# Reading an antibody interface on a fungal Fido domain protein

The starting design was an antibody Fv of 222 residues, set against a Fido domain-containing protein from Sordariomycetes. All structures and outcomes here came from computation, and no affinity was measured.

Target sequence: MNAFSRSMHEFQLLSSISTYSLEHSPLRIMSSAAPCRFLTVAQVKRLHMRHIAKASPTQPAMLESAVNSPVNHEHYGQKDLFVLAGVLAEKIALDHSYQDGNKRTALYAADMFLKMNGHQLQKRTNGESEAEFNEELSDAHVLVATRRWTPEDLGNYYRSIAEALVKNQED

Starting design: VH: QVQLQQSGADLVRPGASVKLSCTASGFTFTRYPMHWVKQRPEQGLEWIGRISPGNGDTKYAPKFQDKATLTADTSSNTAYLQLSSLTSEDTAVYYCGRGLFLSSWGQGTTLTVSS VL: DIVMTQSQKLMSTSVGDRVSITCKASQIVYGVVAWYQQKPGQSPKPLIYLSDTRHTGVPDRFTGSGSGTDFTLTINNVQSDDLADYFCLQHSEFPLTFGAGTKLELK

Co-folded model of the target and the binder:
Amino acid sequence: MNAFSRSMHEFQLLSSISTYSLEHSPLRIMSSAAPCRFLTVAQVKRLHMRHIAKASPTQPAMLESAVNSPVNHEHYGQKDLFVLAGVLAEKIALDHSYQDGNKRTALYAADMFLKMNGHQLQKRTNGESEAEFNEELSDAHVLVATRRWTPEDLGNYYRSIAEALVKNQED
Amino acid sequence: QVQLQQSGADLVRPGASVKLSCTASGFTFTRYPMHWVKQRPEQGLEWIGRISPGNGDTKYAPKFQDKATLTADTSSNTAYLQLSSLTSEDTAVYYCGRGLFLSSWGQGTTLTVSS
Amino acid sequence: DIVMTQSQKLMSTSVGDRVSITCKASQIVYGVVAWYQQKPGQSPKPLIYLSDTRHTGVPDRFTGSGSGTDFTLTINNVQSDDLADYFCLQHSEFPLTFGAGTKLELK
């Protein structure tokens, strides 16, 4: 397993995959795309500590369940990366794994998940000229956390503000 | 100050294609989805589709799937609506709009398709 | 596609009145509804999003309400500048769909 990609700044996975690994993809006639790469609980904890607060989860089993949810969805046939990112973010935001900052943790985790898979989200900014963007980003996570949006709806929003990462080996 | 400046009115013949533009200023172009909306007096407002400028992803209303093509050029902060195989039914005012909730609108472009 | 029905095509009012413009969705839209004002020759102006949240700069006399399939834009103390067309929009699912509009005019 090769090295994992970094979080939004300097964060980096300690174990990794995948280019078109000879052991896994190029030798299989069915393999035309890289496997989906998923976050670990440790990675989400580091994102929370770095960007929100130096605090441990108050509900660690809930965090573990949230991190595993997109893996389970992919296992049962969900192949859309943005829907999987929405599933991850919904579960983190709803499960209240931390005392505070669950919606922000959800955003950073979704962004890191997408980065590991060739995309990145536009993020909050301090500039007042972008206050509407910050409000829309917040509203999207509130909508999913109050069940007015599905994870698919949140995924569609993520898709609308995403950028492709240039030259991430795939094509 | 957020502005969406649309291209000027156009008169075109049936069967032709046209490319309408919407140039953004006062904000970061890739932070917002860009939408296109058609307005005719008897048909009201019809959503055509949206584009994500940062990656080119598009979503279209089914009735426009074979009529409209959305593109964006991040180097010029410009979104484009291309309409093909024009007929008199394509005569309308076309608006671009920005954001999840369509919170900013261009001034509109009047397209007239006449033989 | 979700159909947004504004059953009142035309409403007559007087300055100072309270008017309510209704919009009914053909299925539950979870309050993901916006309202727009449009005057002749102008682009639509945003008023309300998420059924009840005013856009920045929209006067307090404009309020939105509703849930499920039934949504209302209420204009308190109507001013002459409020005489316009009003459209609802659902943003709950693709394709986005607008109501046909309600024209507000003086008696």
């Amino acid at each position: 397993m090769n090295a994992f990609s970094r979080s939004m700044h300097e964060f980096q996975l300690l174990s990794s995959i995948s280019t078109y690994s000879l052991e896994h993809s190029p030798l299989r006639i069915m393999s035309s795309a890289a496997p989906c790469r998923f976050l670990t609980v440790a990675q989400v904890k580091r994102l929370h500590m770095r960007h929100i607060a130096k605090a441990s989860p108050t509900q660690p089993a809930m965090l573990e369940s949230a991190v595993n949810s997109p893996v389970n969805h992919e296992h049962y046939g969900q192949k859309d990366l943005f829907v999987l990112a929405g599933v991850l973010a919904e579960k983190i935001a709803l499960d209240h794994s931390y005392q505070d900052g669950n919606k922000r943790t959800a955003l950073y985790a979704a962004d890191m998940f997408l980065k590991m898979n060739g995309h990145q989200l536009q993020k909050r900014t301090n500039g007042e000229s972008e206050a509407e963007f910050n409000e829309e980003l917040s509203d999207a996570h509130v909508l999913v956390a109050t069940r007015r949006w599905t994870p698919e709806d949140l995924g569609n929003y993520y898709r609308s503000i995403a950028e492709a990462l240039v030259k991430n080996q795939e094509d | 100050q957020v502005q969406l400046q649309q291209s000027g009115a156009d008169l075109v013949r049936p069967g032709a294609s046209v490319k309408l533009s919407c140039t953004a200023s006062g904000f970061t172009f890739t932070r917002y989805p860009m939408h296109w909306v058609k307005q005719r007096p008897e048909q009201g407002l019809e959503w055509i589709g949206r584009i994500s400028p940062g990656n080119g992803d598009t979503k279209y209303a089914p009735k426009f799937q074979d009529k409209a093509t959305l593109t964006a050029d991040t180097s010029s902060n410009t979104a484009y609506l291309q309409l093909s195989s024009l007929t008199s039914e394509d005569t309308a005012v076309y608006y671009c709009g920005r954001g999840l909730f369509l919170s900013s609108w261009g001034q509109g472009t009047t397209l007239t398709v006449s033989s | 596609d979700i159909v947004m029905t504004q059953s009142q095509k035309l409403m007559s009012t007087s300055v100072g009145d309270r008017v309510s413009i209704t919009c009914k969705a053909s299925q539950i839209v979870y309050g993901v509804v916006a309202w727009y004002q449009q005057k002749p020759g102008q682009s639509p102006k945003p008023l309300i999003y998420l059924s009840d949240t005013r856009h920045t700069g929209v006067p307090d006399r404009f309020t939105g309400s509703g849930s499920g399939t039934d949504f209302t834009l209420t204009i308190n103390n109507v001013q002459s500048d409020d005489l316009a067309d009003y459209f609802c929009l659902q943003h709950s699912e693709f394709p986005l769909t607008f109501g046909a509009g309600t024209k507000l005019e003086l008696k």

Numbering runs sequentially along each chain rather than by an antibody scheme. Binder residues are marked heavy or light, and all others belong to the target.

The heavy chain made most of the initial contacts. Its CDR-H1 lay against E130, E132 and F133, and CDR-H2 against R159, S160 and A162. In CDR-H3, heavy R98 formed a salt bridge with E132, while heavy L100 and heavy F101 rested on E136. The light chain reached D139, L143 and R148. Each variant was built on, and compared with, the best design so far, called the incumbent.

## 1. Heavy G54K

With heavy G54K in place, predicted binding was stronger than for the starting design. The CDR-H2 glycine had only grazed the target. Lysine hydrogen-bonded to the backbone of R159 and A162 and lay along S160, I161 and A162, where a helix gives way to a loop.

The pose also shifted: heavy R31 gained a hydrogen bond to the L121 backbone, while heavy T28 lost its bonds to E130. The benefit may therefore have come from the new seating as much as from the lysine itself. This variant became the incumbent.

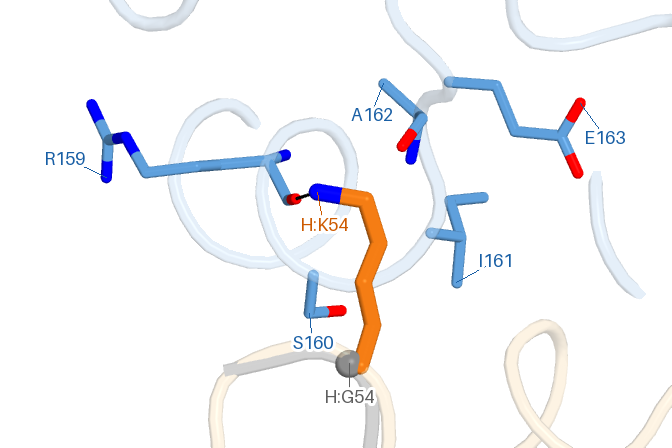
Heavy G54K near target R159 to E163, with the old binder laid onto the new pose, the old side chain gray, the new one orange and target residues blue. Only one of the repeated predictions is pictured each time, with dashes for its possible hydrogen bonds; some don't hold up in repeat predictions, and the text doesn't count them.

## 2. Light L50I

Light L50I was predicted to be binding-neutral. Leucine and isoleucine both sat against D139 and V142, so this CDR-L2 position appeared to accept either branching pattern. Small packing gains elsewhere brought no clear advantage, and the leucine stayed.

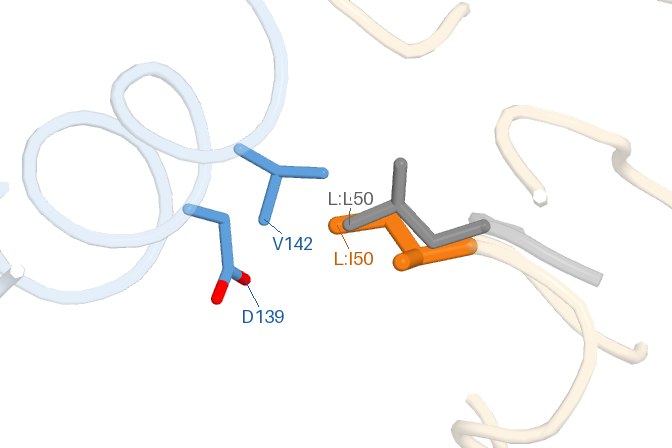
Light L50I beside target D139 and V142.

## 3. Heavy P33W + heavy L100V

When heavy P33W + heavy L100V was applied, predicted binding went up. The CDR-H1 proline had made little contact, whereas tryptophan packed against W149 and Y157 and hydrogen-bonded to S160. In CDR-H3, valine gave up leucine's contact with A140 but kept the rest, including the backbone hydrogen bond to E136.

An indole ring suits an aromatic patch with a polar neighbor, and the smaller valine may have left room for it. Neither substitution was tested alone, so the credit belonged to the pair. Both were carried forward.

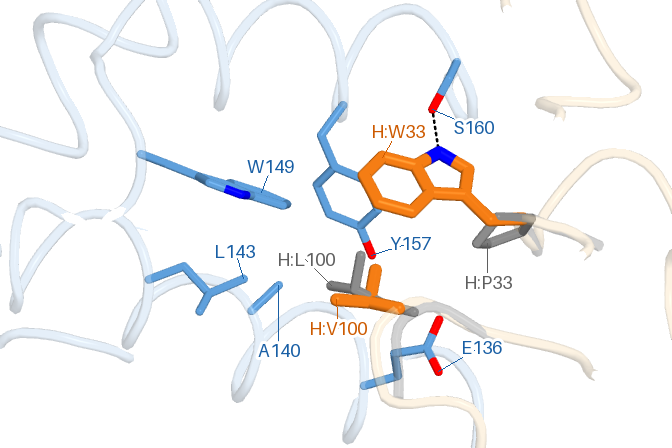
Heavy P33W + heavy L100V among target E136, A140, W149, Y157 and S160.

## 4. Heavy F101V

For heavy F101V, the computed verdict was strongly detrimental. The CDR-H3 phenylalanine had covered E136, D139 and A140 on a target helix, and with valine no reliable pose emerged. A short, branched side chain probably could not replace the ring's broad surface. The incumbent stood.

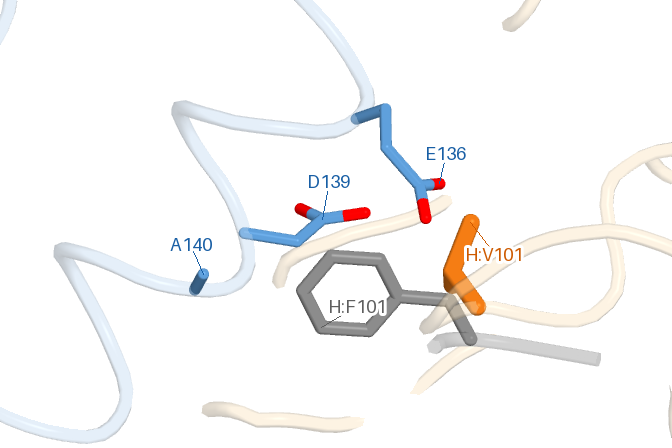
Heavy F101V with target E136, D139 and A140.

## 5. Heavy F101S + light V32I

Heavy F101S + light V32I lowered predicted affinity sharply. Serine traded the ring's packing for a hydrogen bond to D139. The CDR-L1 isoleucine kept valine's contact with L143 and added V142 and R148. Elsewhere, light Y49 lost its hydrogen bond to D139, and heavy Y32 its bond to the F133 backbone.

Given variant 4, removal of the ring was the likelier cause, although the isoleucine was not tested separately. Neither substitution was kept.

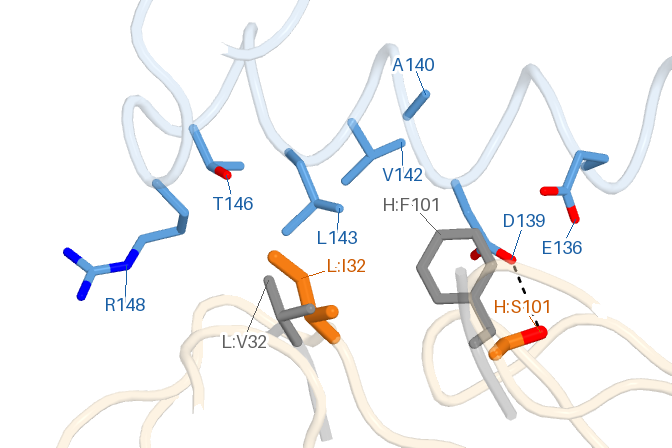
Heavy F101S + light V32I near target D139, A140, V142, L143 and R148.

## 6. Heavy R31N + heavy G99N

The heavy R31N + heavy G99N variant was predicted to bind far less tightly than the incumbent. In CDR-H1, heavy R31 had formed a salt bridge with E130, hydrogen-bonded to the L121 backbone and leaned on F133. Heavy G99, in CDR-H3, had scarcely met E136.

The variant had no dependable pose, so contacts could not explain the loss. Glycine permits backbone angles and close fits that other residues resist, which offered one possible reason. The pair was discarded.

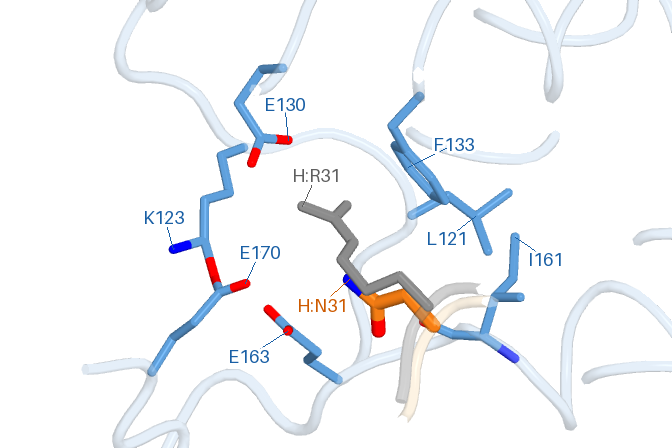
Heavy R31N, laid onto the earlier design's pose, near target L121, E130 and F133.

## 7. Heavy R31H + heavy G99N

With heavy R31H + heavy G99N in place, modelled binding was far weaker than for the incumbent. Histidine replaced the arginine that had reached L121, E130 and F133, and again no trustworthy pose was found. Suspicion fell on the shared heavy G99N, but both variants also removed the arginine, leaving the cause open. The incumbent remained.

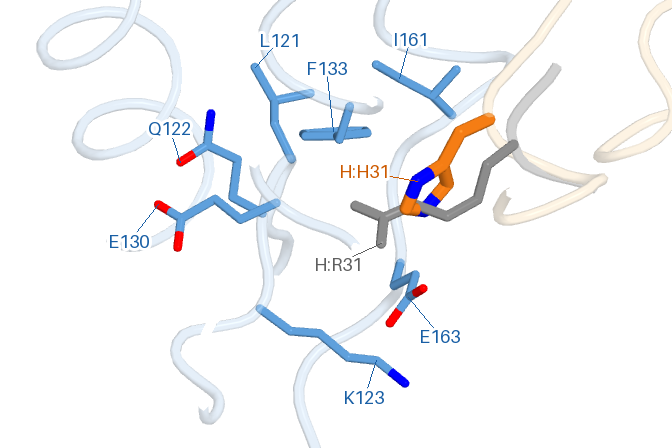
Heavy R31H near target L121, E130 and F133.

## 8. Heavy T28R + heavy G99R

Heavy T28R + heavy G99R was a predicted loss for binding. Heavy T28, in CDR-H1, had no lasting contact in the incumbent. Its replacement formed a salt bridge with E163 but came close to the like-charged K123. Heavy R99 paired with E132, E135 and E136, which glycine could not do, while heavy F101 lost contact with E136.

Charge repulsion or the loss of glycine may have outweighed the new salt bridges, which also carry a cost in displaced water. Neither arginine was retained.

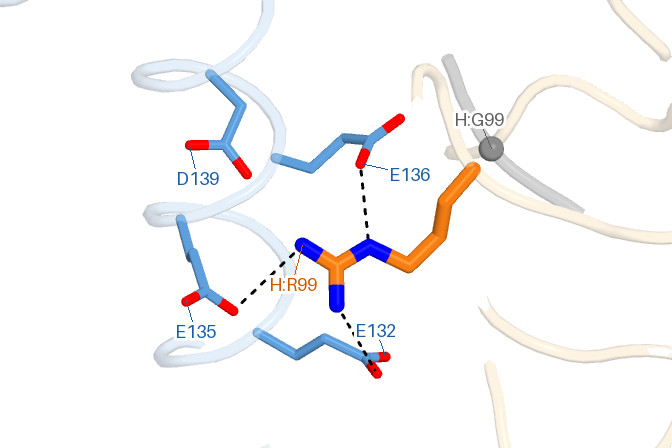
Heavy G99R facing target E132, E135, E136 and D139.

## 9. Heavy S52A + light T53K

Applying heavy S52A + light T53K made predicted binding go up. In CDR-H2, alanine surrendered serine's hydrogen bond to the S160 backbone. In CDR-L2, where threonine had made no consistent contact, lysine formed salt bridges with E135 and D139. Heavy R31 also gained a hydrogen bond to the I161 backbone.

Those acids lie about a helical turn apart, a good arrangement for one flexible, positive side chain. That was a plausible source of the gain, though neither substitution was isolated. The pair entered the incumbent.

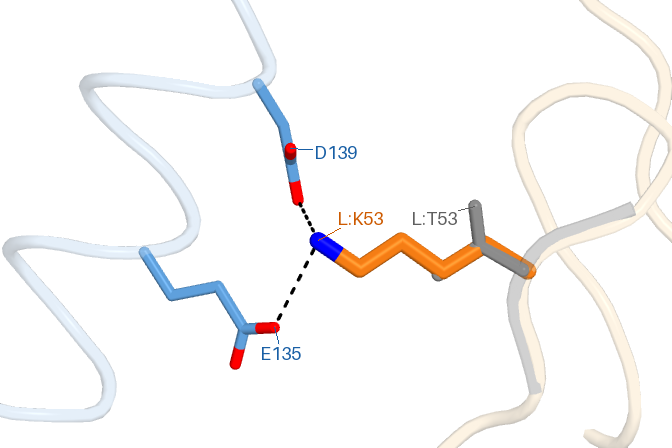
Light T53K beside target E135 and D139.

## 10. Heavy R31Y + light Y49R

The computed verdict on heavy R31Y + light Y49R was detrimental. Tyrosine packed against K123 and F133 but lacked the arginine's salt bridges to E130 and E163 and its bonds to the L121 and I161 backbone. At the framework position, light R49 replaced a hydrogen bond and packing on D139 with a salt bridge.

Heavy K54 also lost its bond to the R159 backbone. The contacts did not show which change mattered most, and the pair was set aside.

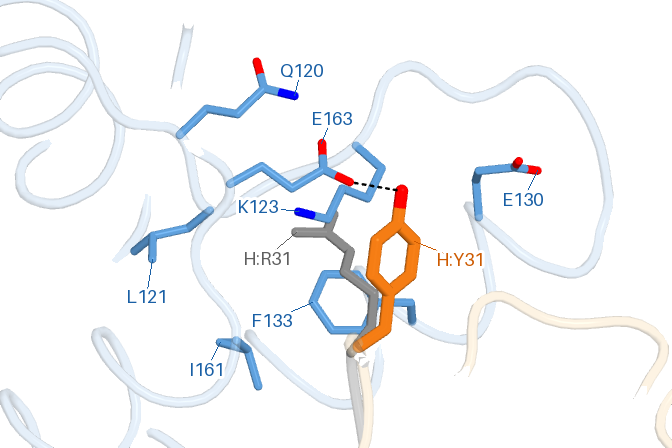
Heavy R31Y among target L121, K123, E130, F133, I161 and E163.

## 11. Heavy R31S

Heavy R31S left predicted affinity essentially unchanged. Serine kept contact with F133 and hydrogen-bonded to K123, while the arginine's salt bridges and bonds to the target backbone disappeared.

That elaborate network was evidently replaceable, so losing arginine seemed insufficient to explain variants 6, 7 and 10. This strengthened the case against heavy G99N without proving it. The incumbent kept heavy R31.

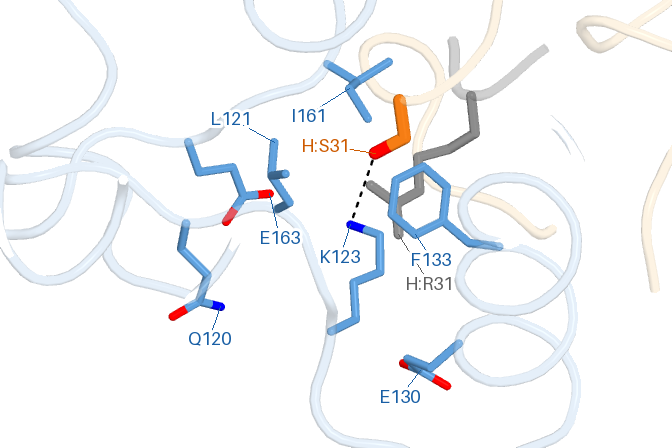
Heavy R31S near target K123, E130, F133 and E163.

## 12. Heavy F101W

The heavy F101W variant was predicted to bind about as tightly as the incumbent. Phenylalanine had rested on D139 and A140, and tryptophan spread over E136, D139 and L143. Read alongside the valine and serine variants, this suggested that a broad aromatic face mattered here, with no reward for extra size. Phenylalanine was retained.

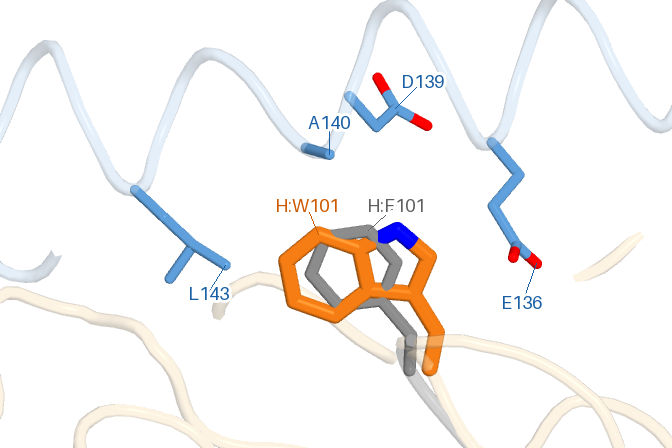
Heavy F101W against target E136, D139, A140 and L143.

## 13. Heavy Y32W + light Y49R

With heavy Y32W + light Y49R in place, predicted binding was about the same as for the incumbent. The CDR-H1 tryptophan lost tyrosine's hydrogen bond to the F133 backbone, kept its packing on F133 and E136, and added E132. Light R49 again exchanged a hydrogen bond to D139 for a salt bridge.

Its apparent tolerance here pointed toward heavy R31Y as the liability in variant 10, although opposing effects could have cancelled. Neither substitution was adopted.

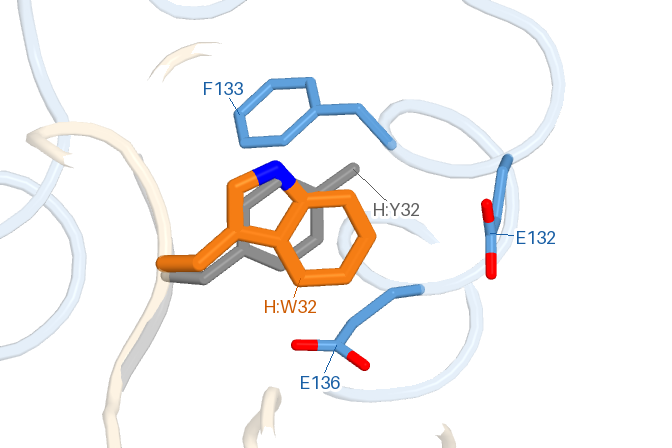
Heavy Y32W near target E132, F133 and E136, with the old binder laid onto the new pose.

## 14. Heavy Y32R + heavy F101W

Heavy Y32R + heavy F101W was computed to be binding-neutral. Arginine preserved tyrosine's packing on F133 and E136, and traded the bond to the F133 backbone for a salt bridge with E136. Tryptophan added E136 and L143 to phenylalanine's contacts with D139 and A140.

Since heavy F101W alone had been neutral, heavy position 32 seemed to accept a long, charged side chain as well as a ring. The incumbent was unchanged.

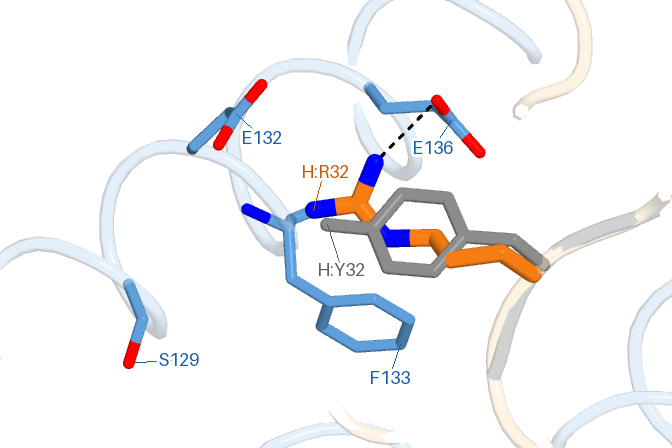
Heavy Y32R beside target E132, F133 and E136.

## 15. Heavy K54G

When heavy K54G restored the original glycine, predicted binding stayed flat. The lysine's bonds to the R159 and A162 backbone vanished, leaving only a glancing contact with S160.

The substitution that helped in variant 1 was thus dispensable in this background, perhaps because later changes now held the pose. With no gain from reverting, the lysine stayed.

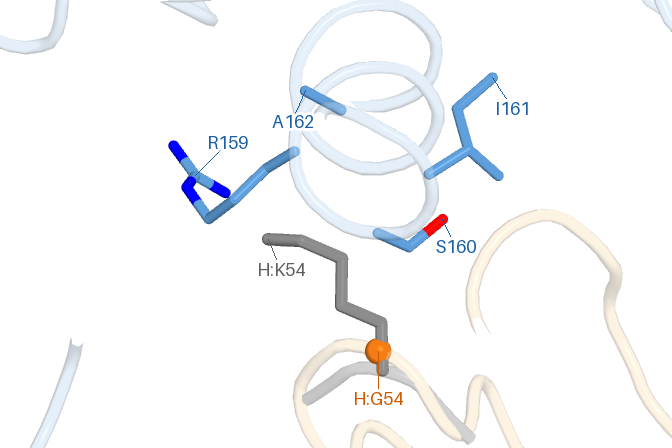
Heavy K54G near target R159, S160, I161 and A162.

## 16. Heavy W33V + heavy F101I

For heavy W33V + heavy F101I, the computed verdict was strongly detrimental. The variant removed the tryptophan that met W149, Y157 and S160 together with the phenylalanine on D139 and A140, and no credible pose resulted. This fitted the earlier losses with nonaromatic residues at heavy position 101, so the tryptophan's own contribution remained unresolved. Both rings were kept.

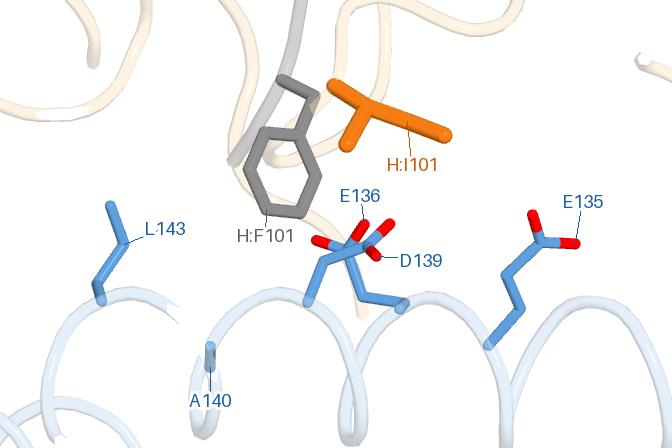
Heavy F101I near target E136, D139, A140 and L143.

## The resulting design

Variant 9 was the best overall, carrying heavy P33W + heavy S52A + heavy G54K + heavy L100V + light T53K. It was predicted to bind far better than the starting design, and its interface was modelled with confidence.

Final design: VH: QVQLQQSGADLVRPGASVKLSCTASGFTFTRYWMHWVKQRPEQGLEWIGRIAPKNGDTKYAPKFQDKATLTADTSSNTAYLQLSSLTSEDTAVYYCGRGVFLSSWGQGTTLTVSS VL: DIVMTQSQKLMSTSVGDRVSITCKASQIVYGVVAWYQQKPGQSPKPLIYLSDKRHTGVPDRFTGSGSGTDFTLTINNVQSDDLADYFCLQHSEFPLTFGAGTKLELK

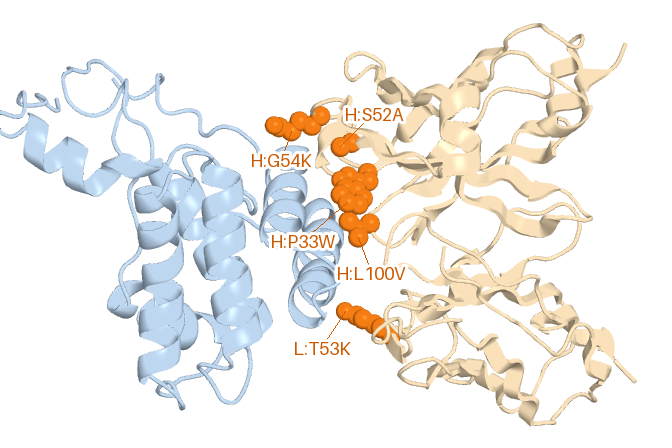
The whole final complex, with the target pale blue, the binder pale orange and side chains that differ from the start shown as orange spheres.

## What this target wants from a binder

The predictions favored a large aromatic side chain, phenylalanine or tryptophan, at heavy position 101 against the helix around D139. They also favored heavy W33 against W149, Y157 and S160, paired with heavy V100, and light K53 beside E135 and D139, paired with heavy A52. Heavy R98 on E132 and light Y30, light S92 and light E93 around R148 supported the modelled interface but were never varied.

Other positions appeared more forgiving. Heavy 31 accepted arginine or serine, heavy 32 several large side chains, and light 50 leucine or isoleucine. Lysine at heavy 54 helped early but was later optional.

The predictions argued against small or aliphatic residues at heavy 101. Less firmly, they disfavored tyrosine at heavy 31 and replacement of heavy G99, which were tested only in pairs. Positive charge suited the acidic helical face in some placements, but added salt bridges alone did not ensure better predicted binding.